The starting design is an antibody Fv, modelled against the end of a helix and the following loop in a bacterial four-helix bundle protein.

Target: MFVESYKNLIVWQKAVDLVIKIYKLTDDFPKPEIYGIVSQIRRSAISIPSNIAEGRRRATSKDFHHFLTIAIASGAELETQIIISKKLNFGKENKYL

Starting design: VH: QVQLVQSGAEVKKPGASVKVSCKAFGYTSTIYAIHWVRQAPGQGLEWVGWILMDFDLTRYAQKFQGRVTMTRDTSISTAYMELSRLRSDDTAVYYCARGGEDSFFAIASWGQGTMVTVSS VL: DIQMTQSPSSVSASVGDRVTIACQASQYVSNNLNWYQQRPGKAPQLLIYKASTLQSGVPSRFSGSGSGTDFTLTINSLQPEDFATYYCQQNKNGTGTFGGGTKLEIK

The predicted pose of the binder on its target:
């Protein structure tokens, strides 16, 4: 409980930090993309810490693993979306760190 | 290296449509785009748009929005550009082109070009 | 769409000369600017990408500089094979607008 709760909190904290970085990155995207790629990227990013938090609050380990699987899939979707946006030269290059 | 081979020359009347194909040879596992660039006789290069081959995502220059459709068939590594409601000023050589590994737009591979002539 | 203004439209120079070609974007494009060479009757060939990175196989007498809105292609010690038309292309925010071209003629 103690060690596992701590590790889950660290992963959740890093996922929240990632969301903040994604919002800063996408703030520089063209305004026509607000309802396009920007909304898709931001939704994928928010889904990561949201599913970690939902899984942590569930009573069974099977439910926890299910929500972690969703968070991992959202991370893969986000990574693909970021690769595409970088190859299209959206935003500021130094914010893709 | 990637090689791009385009369909042959076309002669069309005003108001018709044309569909040009571009077959890519040379395997790549990276996400890539096929660009379409045209050049009227004696004129400069004009970017028409691109299509992402793996995602069927497109972007068109504003001038062509509503008249151009870009499609692909990934099973035969072929991109298509269709231009509708043709006018005489659409007469040009149409190139397909592909970017290098570092950028979609660092266009290192060009097709041989397809001459499209629009005349009454 | 971002507009590209390329100058001059043509230039005459002698073998051995240094030639510069300018390109200006209507909006900030960072270093998202490429240069192409097109010889008569041929497809364009990439010379420089990301404003200053030389494409593999391109002679070192070609160089690019600039960032933001103002860019320059320089050819040091002009050779007979450099007779061609040169194009810039911006590639910011998913578009690829070309400049109008500069025809380089040998005196």
């Amino acid at each position: 409980m103690f060690v596992e709760s701590y590790k889950n909190l660290i992963v959740w904290q890093k996922a929240v930090d990632l969301v903040i970085k994604i919002y800063k990155l996408t703030d520089d995207f063209p305004k026509p993309e607000i309802y396009g790629i920007v909304s898709q990227i931001r939704r994928s990013a928010i889904s990561i810490p949201s599913n970690i938090a939902e899984g942590r609050r569930r009573a069974t380990s099977k439910d926890f693993h299910h929500f972690l699987t969703i968070a991992i899939a959202s991370g893969a979707e986000l990574e693909t979306q970021i690769i595409i946006s970088k190859k299209l030269n959206f935003g500021k290059e130094n914010k893709y760190l | 290296q990637v090689q791009l081979v385009q369909s042959g020359a076309e002669v069309k009347k005003p108001g018709a449509s044309v569909k040009v194909s571009c077959k890519a040879f040379g395997y790549t596992s990276t996400i890539y785009a096929i660009h379409w660039v045209r050049q009227a006789p004696g004129q400069g290069l004009e970017w028409v748009g691109w299509i992402l081959m793996d995602f069927d995502l497109t972007r068109y220059a504003q001038k062509f929005q509503g008249r151009v459709t870009m499609t692909r068939d990934t099973s035969i590594s072929t991109a298509y550009m269709e231009l509708s409601r043709l006018r005489s000023d659409d007469t040009a050589v149409y190139y397909c082109a592909r970017g290098g590994e570092d950028s979609f737009f660092a266009i290192a591979s060009w097709g041989q070009g397809t001459m499209v002539t629009v005349s009454s | 769409d971002i507009q590209m203004t390329q100058s001059p439209s043509s230039v005459s120079a002698s073998v051995g000369d240094r030639v510069t070609i300018a390109c200006q974007a209507s909006q900030y494009v960072s270093n998202n600017l490429n240069w192409y060479q097109q010889r008569p009757g041929k497809a364009p060939q990439l010379l420089i990408y990301k404003a200053s990175t030389l494409q593999s196989g391109v002679p070192s007498r070609f160089s690019g500089s600039g960032s933001g809105t103002d860019f320059t292609l320089t050819i040091n010690s002009l050779q007979p094979e450099d007779f061609a038309t040169y194009y810039c292309q911006q590639n910011k925010n998913g578009t690829g607008t070309f400049g109008g071209g500069t025809k380089l003629e040998i005196k």

All structures and outcomes here are computed predictions, untested by experiment. Numbering runs sequentially along each chain; binder residues carry VH or VL, and all others are the target's.

On the helix, VH W50 lies against L88, VH L52 against I84, VH F55 against T80 and I84, and VH F104 against K87 and L88. The backbone of VH E101 hydrogen-bonds to K87. VL N32 and the CDR-L3 stretch from VL N91 to VL G94 gather around N89 in the loop. This design is our reference until a mutant betters it.

VL N32 touches and hydrogen-bonds to N89, while VL G94 shares a backbone hydrogen bond with L88. Would you expect VL N32->Q/VL G94->Y to loosen the binder's hold?

Result: Yes, the predicted hold loosens greatly, and no reliable pose emerges. Tyrosine may crowd the space where glycine sits, but the two substitutions cannot be separated here.

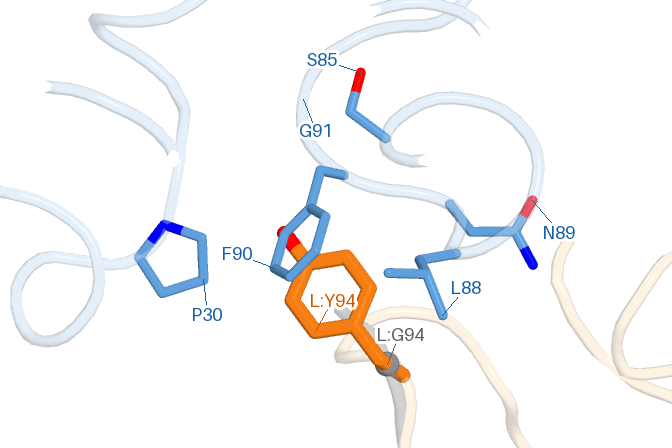
VL G94->Y laid onto the reference pose near L88, N89 and F90, with the old side chain gray, the new one orange and target residues blue. Throughout, dashed lines are the polar contacts of just the one model drawn; the discussion ignores those that don't recur across predictions.

VL N93 rests on P30 and F90 and pairs its backbone with L88 and N89. What consequence does VL N32->Y/VL N93->Q have, given that it also replaces the amide of VL N32 beside N89?

Result: Predicted binding becomes much weaker. The binder's placement is uncertain, so we can only suspect that the longer glutamine or the new ring fits poorly against the loop.

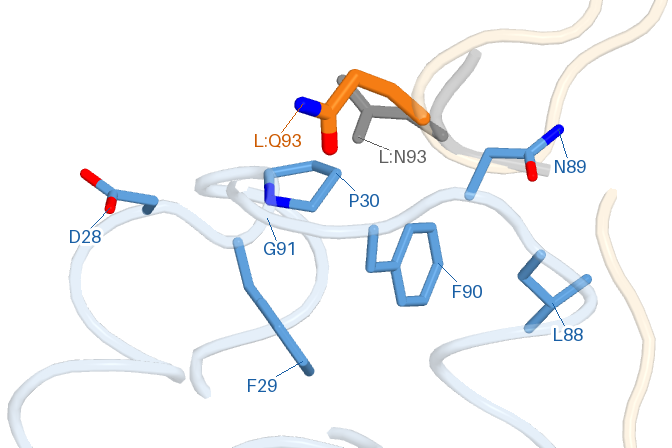
VL N93->Q with target P30, L88, N89 and F90.

VH F55 covers T80 and I84, whereas VH F105 only grazes K87, L88 and N89. How does VH F55->N/VH F105->L look for binding?

Result: Poor; predicted binding deteriorates. Losing hydrophobic cover on the helix is a possible cause, but without a dependable pose neither substitution can be singled out.

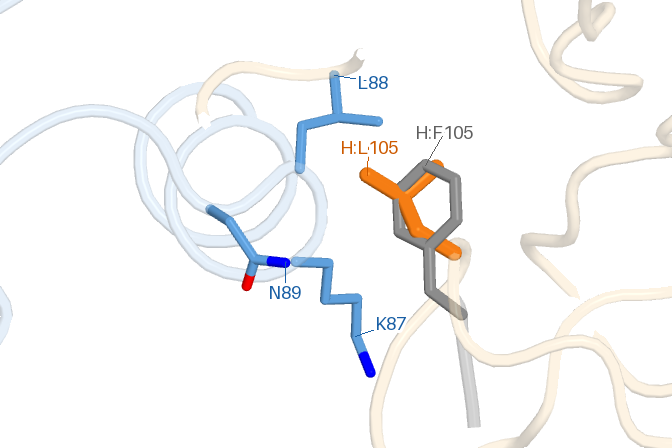
VH F105->L with target K87, L88 and N89.

Return to VL G94 and its backbone bond with L88. What is the binding outcome of VL G94->L alone?

Result: A large predicted reduction, with no settled pose. Glycine allows a close approach and backbone angles that other residues disfavor, and either property could explain why both leucine and the earlier tyrosine mutant fare badly.

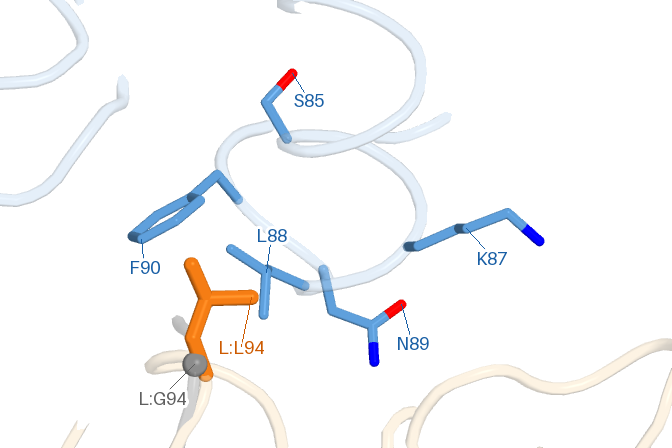
VL G94->L laid onto the reference pose near target S85, L88 and N89.

VH F104 leans on K87 and L88, and VL N91 hydrogen-bonds to N89 through both backbone and side chain. Would you expect VH F104->Y/VL N91->R to loosen the hold?

Result: Yes, the modelled hold loosens sharply, and the new contacts cannot be read with confidence. A long, charged arginine may not fit beside N89, though the tyrosine hydroxyl could also contribute.

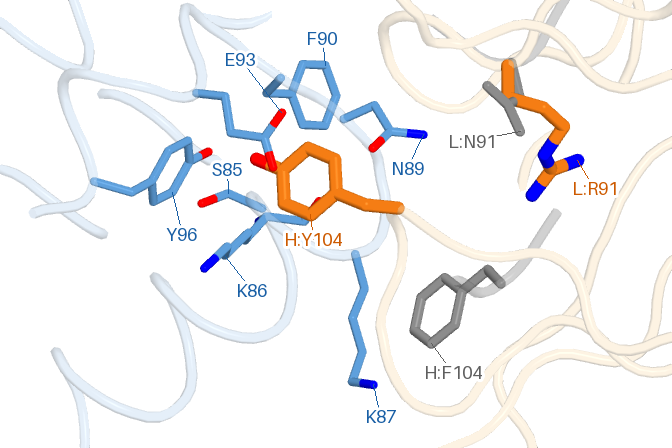
VH F104->Y/VL N91->R laid onto the reference pose near target K87, N89 and E93.

VH D54 has no steady contact with the target, while VL N32 bonds to N89. What consequence does VH D54->Y/VL N32->Y have?

Result: Essentially none; predicted binding is about the same, and the reference stays. VH Y54 finds no steady partner either. VL Y32 lies against N89 without the hydrogen bond, and VL N93 loses its backbone bond to L88. Tolerance of VL Y32 here suggests that VL N93->Q is the costly half of the earlier pair.

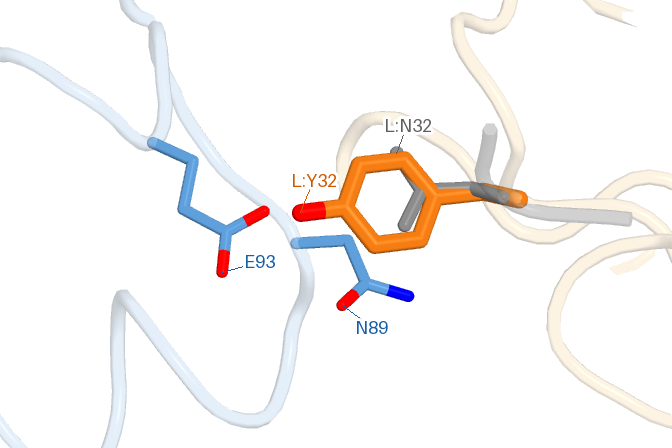
VL N32->Y with target N89 and E93.

Take VH F104, over K87 and L88, together with VL N93, against P30 and F90. How does VH F104->Y/VL N93->I look for binding?

Result: Very poor; computed binding falls steeply, leaving no trustworthy pose. Branched isoleucine may disturb the backbone pairing with the loop, but its effect is entangled with that of the tyrosine.

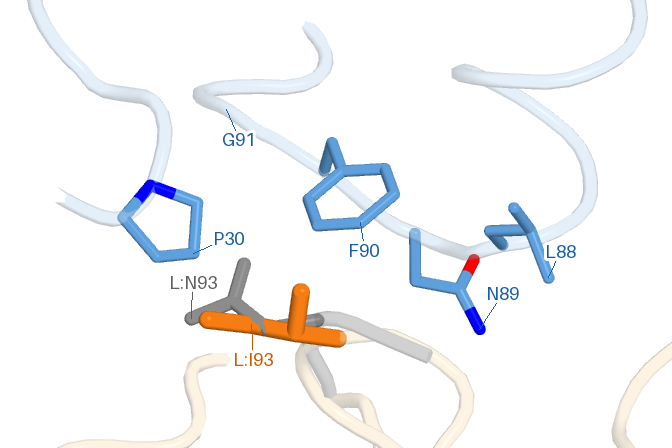
VL N93->I laid onto the reference pose near target P30, N89 and F90.

VL K92 hydrogen-bonds to the backbone of N89 and G91. What is the binding outcome of VL K92->Y?

Result: A large predicted reduction. The complex has no well-defined arrangement, perhaps because a rigid ring cannot follow the path of the flexible lysine.

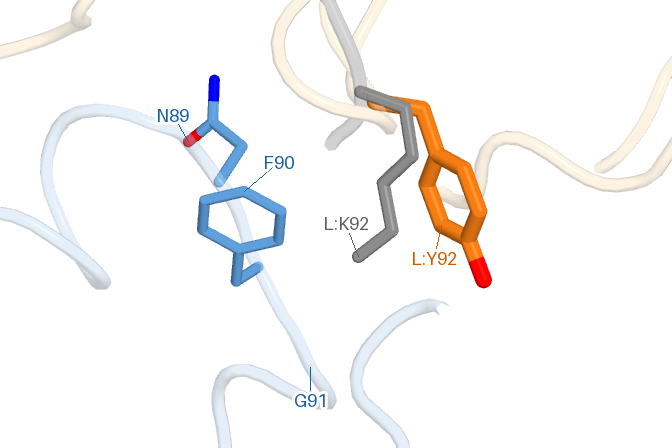
VL K92->Y laid onto the reference pose near target N89, F90 and G91.

The neighbors of VL N93 include two rings, P30 and F90. Would you expect VL N93->Y alone to loosen the hold?

Result: Yes, the predicted hold is far looser, with no convincing pose. Taken with the glutamine and isoleucine mutants, this suggests that the position suits asparagine's compact, polar shape.

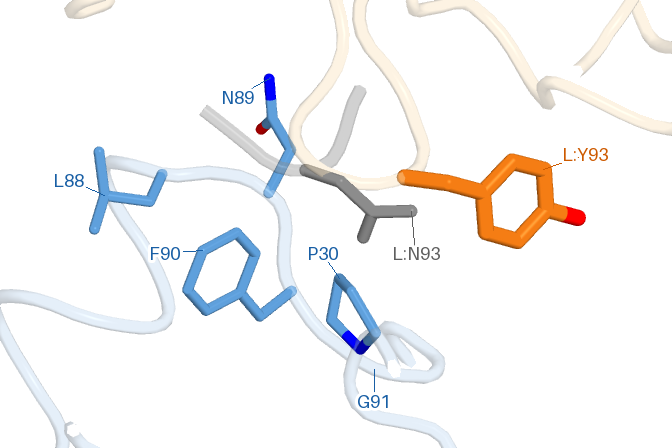
VL N93->Y with target P30, N89 and F90.

Along the helix, VH F55 meets T80 and I84, and VH F104 meets K87 and L88. What consequence does VH F55->Q/VH F104->W have?

Result: Little or none; predicted binding holds level, and neither substitution is kept. VH Q55 only brushes I84, while VH W104 spans I84, K87 and L88. The larger ring may make up for the cover lost at VH 55.

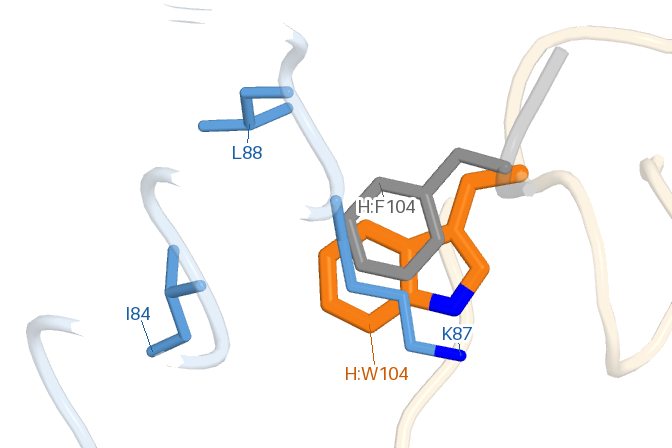
VH F104->W with target I84, K87 and L88.

VH F105 makes only glancing contact with K87, L88 and N89, and VL N91 hydrogen-bonds to N89. How does VH F105->M/VL N91->T look for binding?

Result: Very promising; predicted binding improves greatly, and this mutant becomes the reference. VH M105 settles against L88 and N89, while VL T91 keeps the bonds to N89. VH L52 now reaches L88, VH F104 pairs its backbone with K87, and VL K50 bonds to N89. Meanwhile VH F55 leaves T80, and VL K92 gives up its bonds to N89 and G91. Flexible methionine and compact threonine plausibly let the target seat more closely, but the credit belongs to the pair.

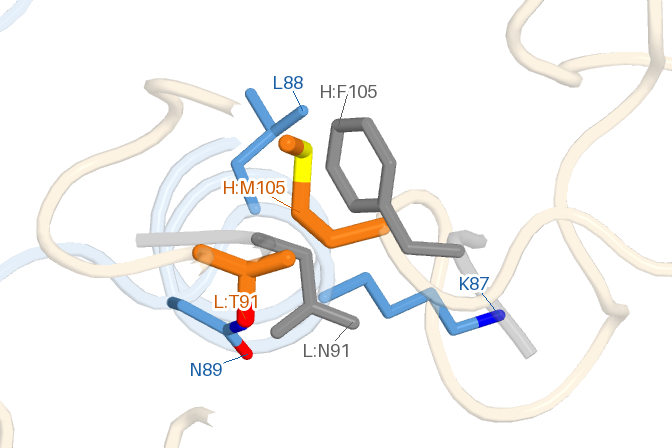
VH F105->M/VL N91->T with target K87, L88 and N89.

In this new reference, VH S103 just skims K87 and N89. What is the binding outcome of VH S103->N?

Result: A predicted improvement, carried forward into the reference. VH N103 hydrogen-bonds to N89, and VL K50 ceases to. The longer amide probably reaches a partner for which serine is too short.

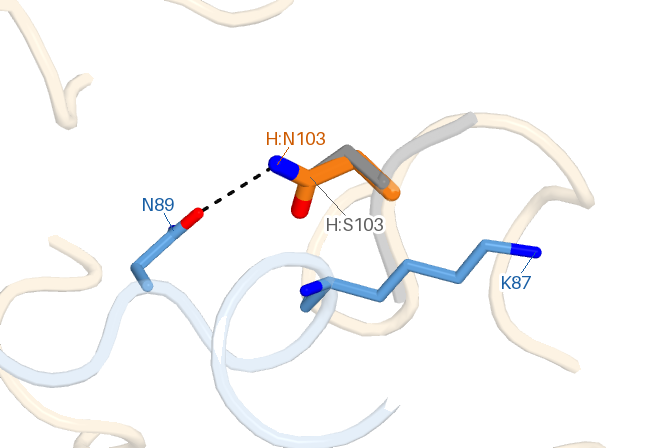
VH S103->N with target K87 and N89.

VH D102 scarcely meets K87, while VH F104 covers K87 and L88 and bonds to the K87 backbone. Would you expect VH D102->E/VH F104->L to loosen the hold?

Result: Yes, the modelled hold loosens. VH E102 stays peripheral and VH L104 keeps the same partners, but VH L52 loses L88, VH F55 loses a contact with I37, and VH M105 loses N89. The ring may support its neighbors' packing.

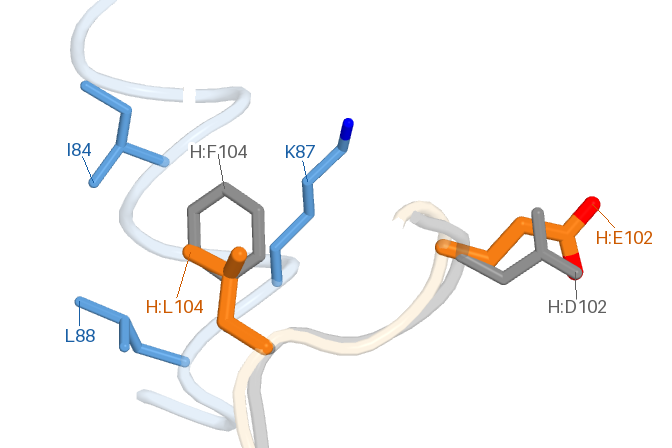
VH D102->E/VH F104->L with target I84, K87 and L88.

What consequence does VH F104->L have by itself, replacing the ring over K87 and L88 while VH D102 stays?

Result: Predicted binding becomes much weaker. Leucine again keeps the local contacts, and the same neighboring ones vanish, although VH R59 gains P30. This points to leucine as the liability in the pair; the contacts do not explain why the loss is milder with VH E102.

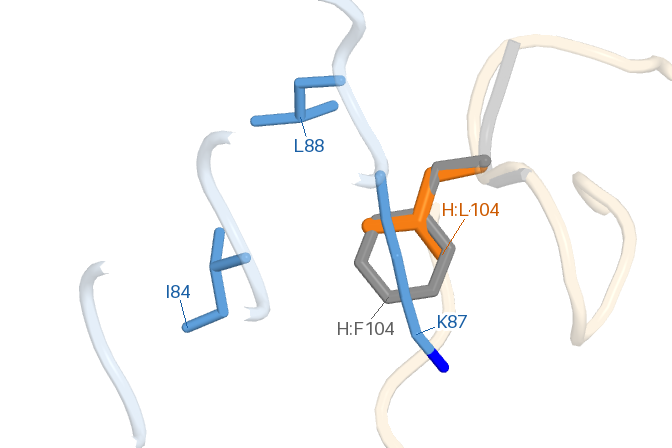
VH F104->L with target I84, K87 and L88.

How does VH F104->H look for binding, with a different ring replacing the one against K87 and L88?

Result: Very poor; computed binding deteriorates sharply. VH H104 retains the packing and the backbone bond, yet VH L52 parts from L88 and VH F55 from I37. Aromaticity alone seems insufficient, histidine probably being too small and polar.

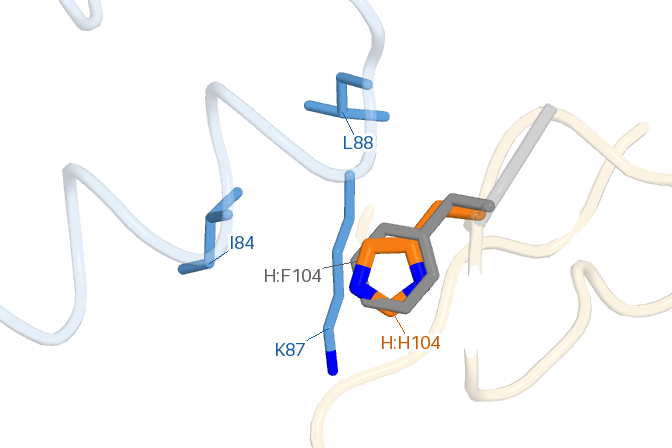
VH F104->H with target I84, K87 and L88.

The best design overall carries VH S103->N/VH F105->M/VL N91->T. It is predicted to bind far better than the start, with moderate confidence in the modelled interface.

Final design: VH: QVQLVQSGAEVKKPGASVKVSCKAFGYTSTIYAIHWVRQAPGQGLEWVGWILMDFDLTRYAQKFQGRVTMTRDTSISTAYMELSRLRSDDTAVYYCARGGEDNFMAIASWGQGTMVTVSS VL: DIQMTQSPSSVSASVGDRVTIACQASQYVSNNLNWYQQRPGKAPQLLIYKASTLQSGVPSRFSGSGSGTDFTLTINSLQPEDFATYYCQQTKNGTGTFGGGTKLEIK

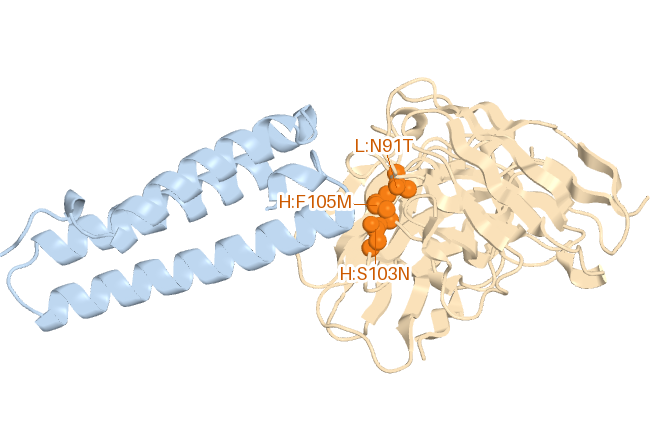
The final complex, with the target pale blue, the binder pale orange and the side chains that differ from the start as orange spheres.

What, then, does this target want from a binder? On the helix, the predictions favor hydrophobic cover: VH I31 and VH F55 on I84, and VH W50, VH L52, VH F104 and VH M105 around L88. VH 104 appears to need a large, mostly nonpolar ring. Phenylalanine serves, and tryptophan is tolerated in one pairing.

Around N89, they favor compact hydrogen-bonding side chains: asparagine at VH 103, and threonine at VL 91 in company with methionine at VH 105. The backbones of VH E101 and VH F104 bond to K87, that of VL G94 to L88 and that of VL N93 to N89, while VL K50 forms a salt bridge with E93.

The predictions also favor keeping VL N93 and VL G94, and avoiding tyrosine at VL 92 and leucine or histidine at VH 104. Arginine at VL 91 and tyrosine at VH 104 are suspect too, although neither is tried alone.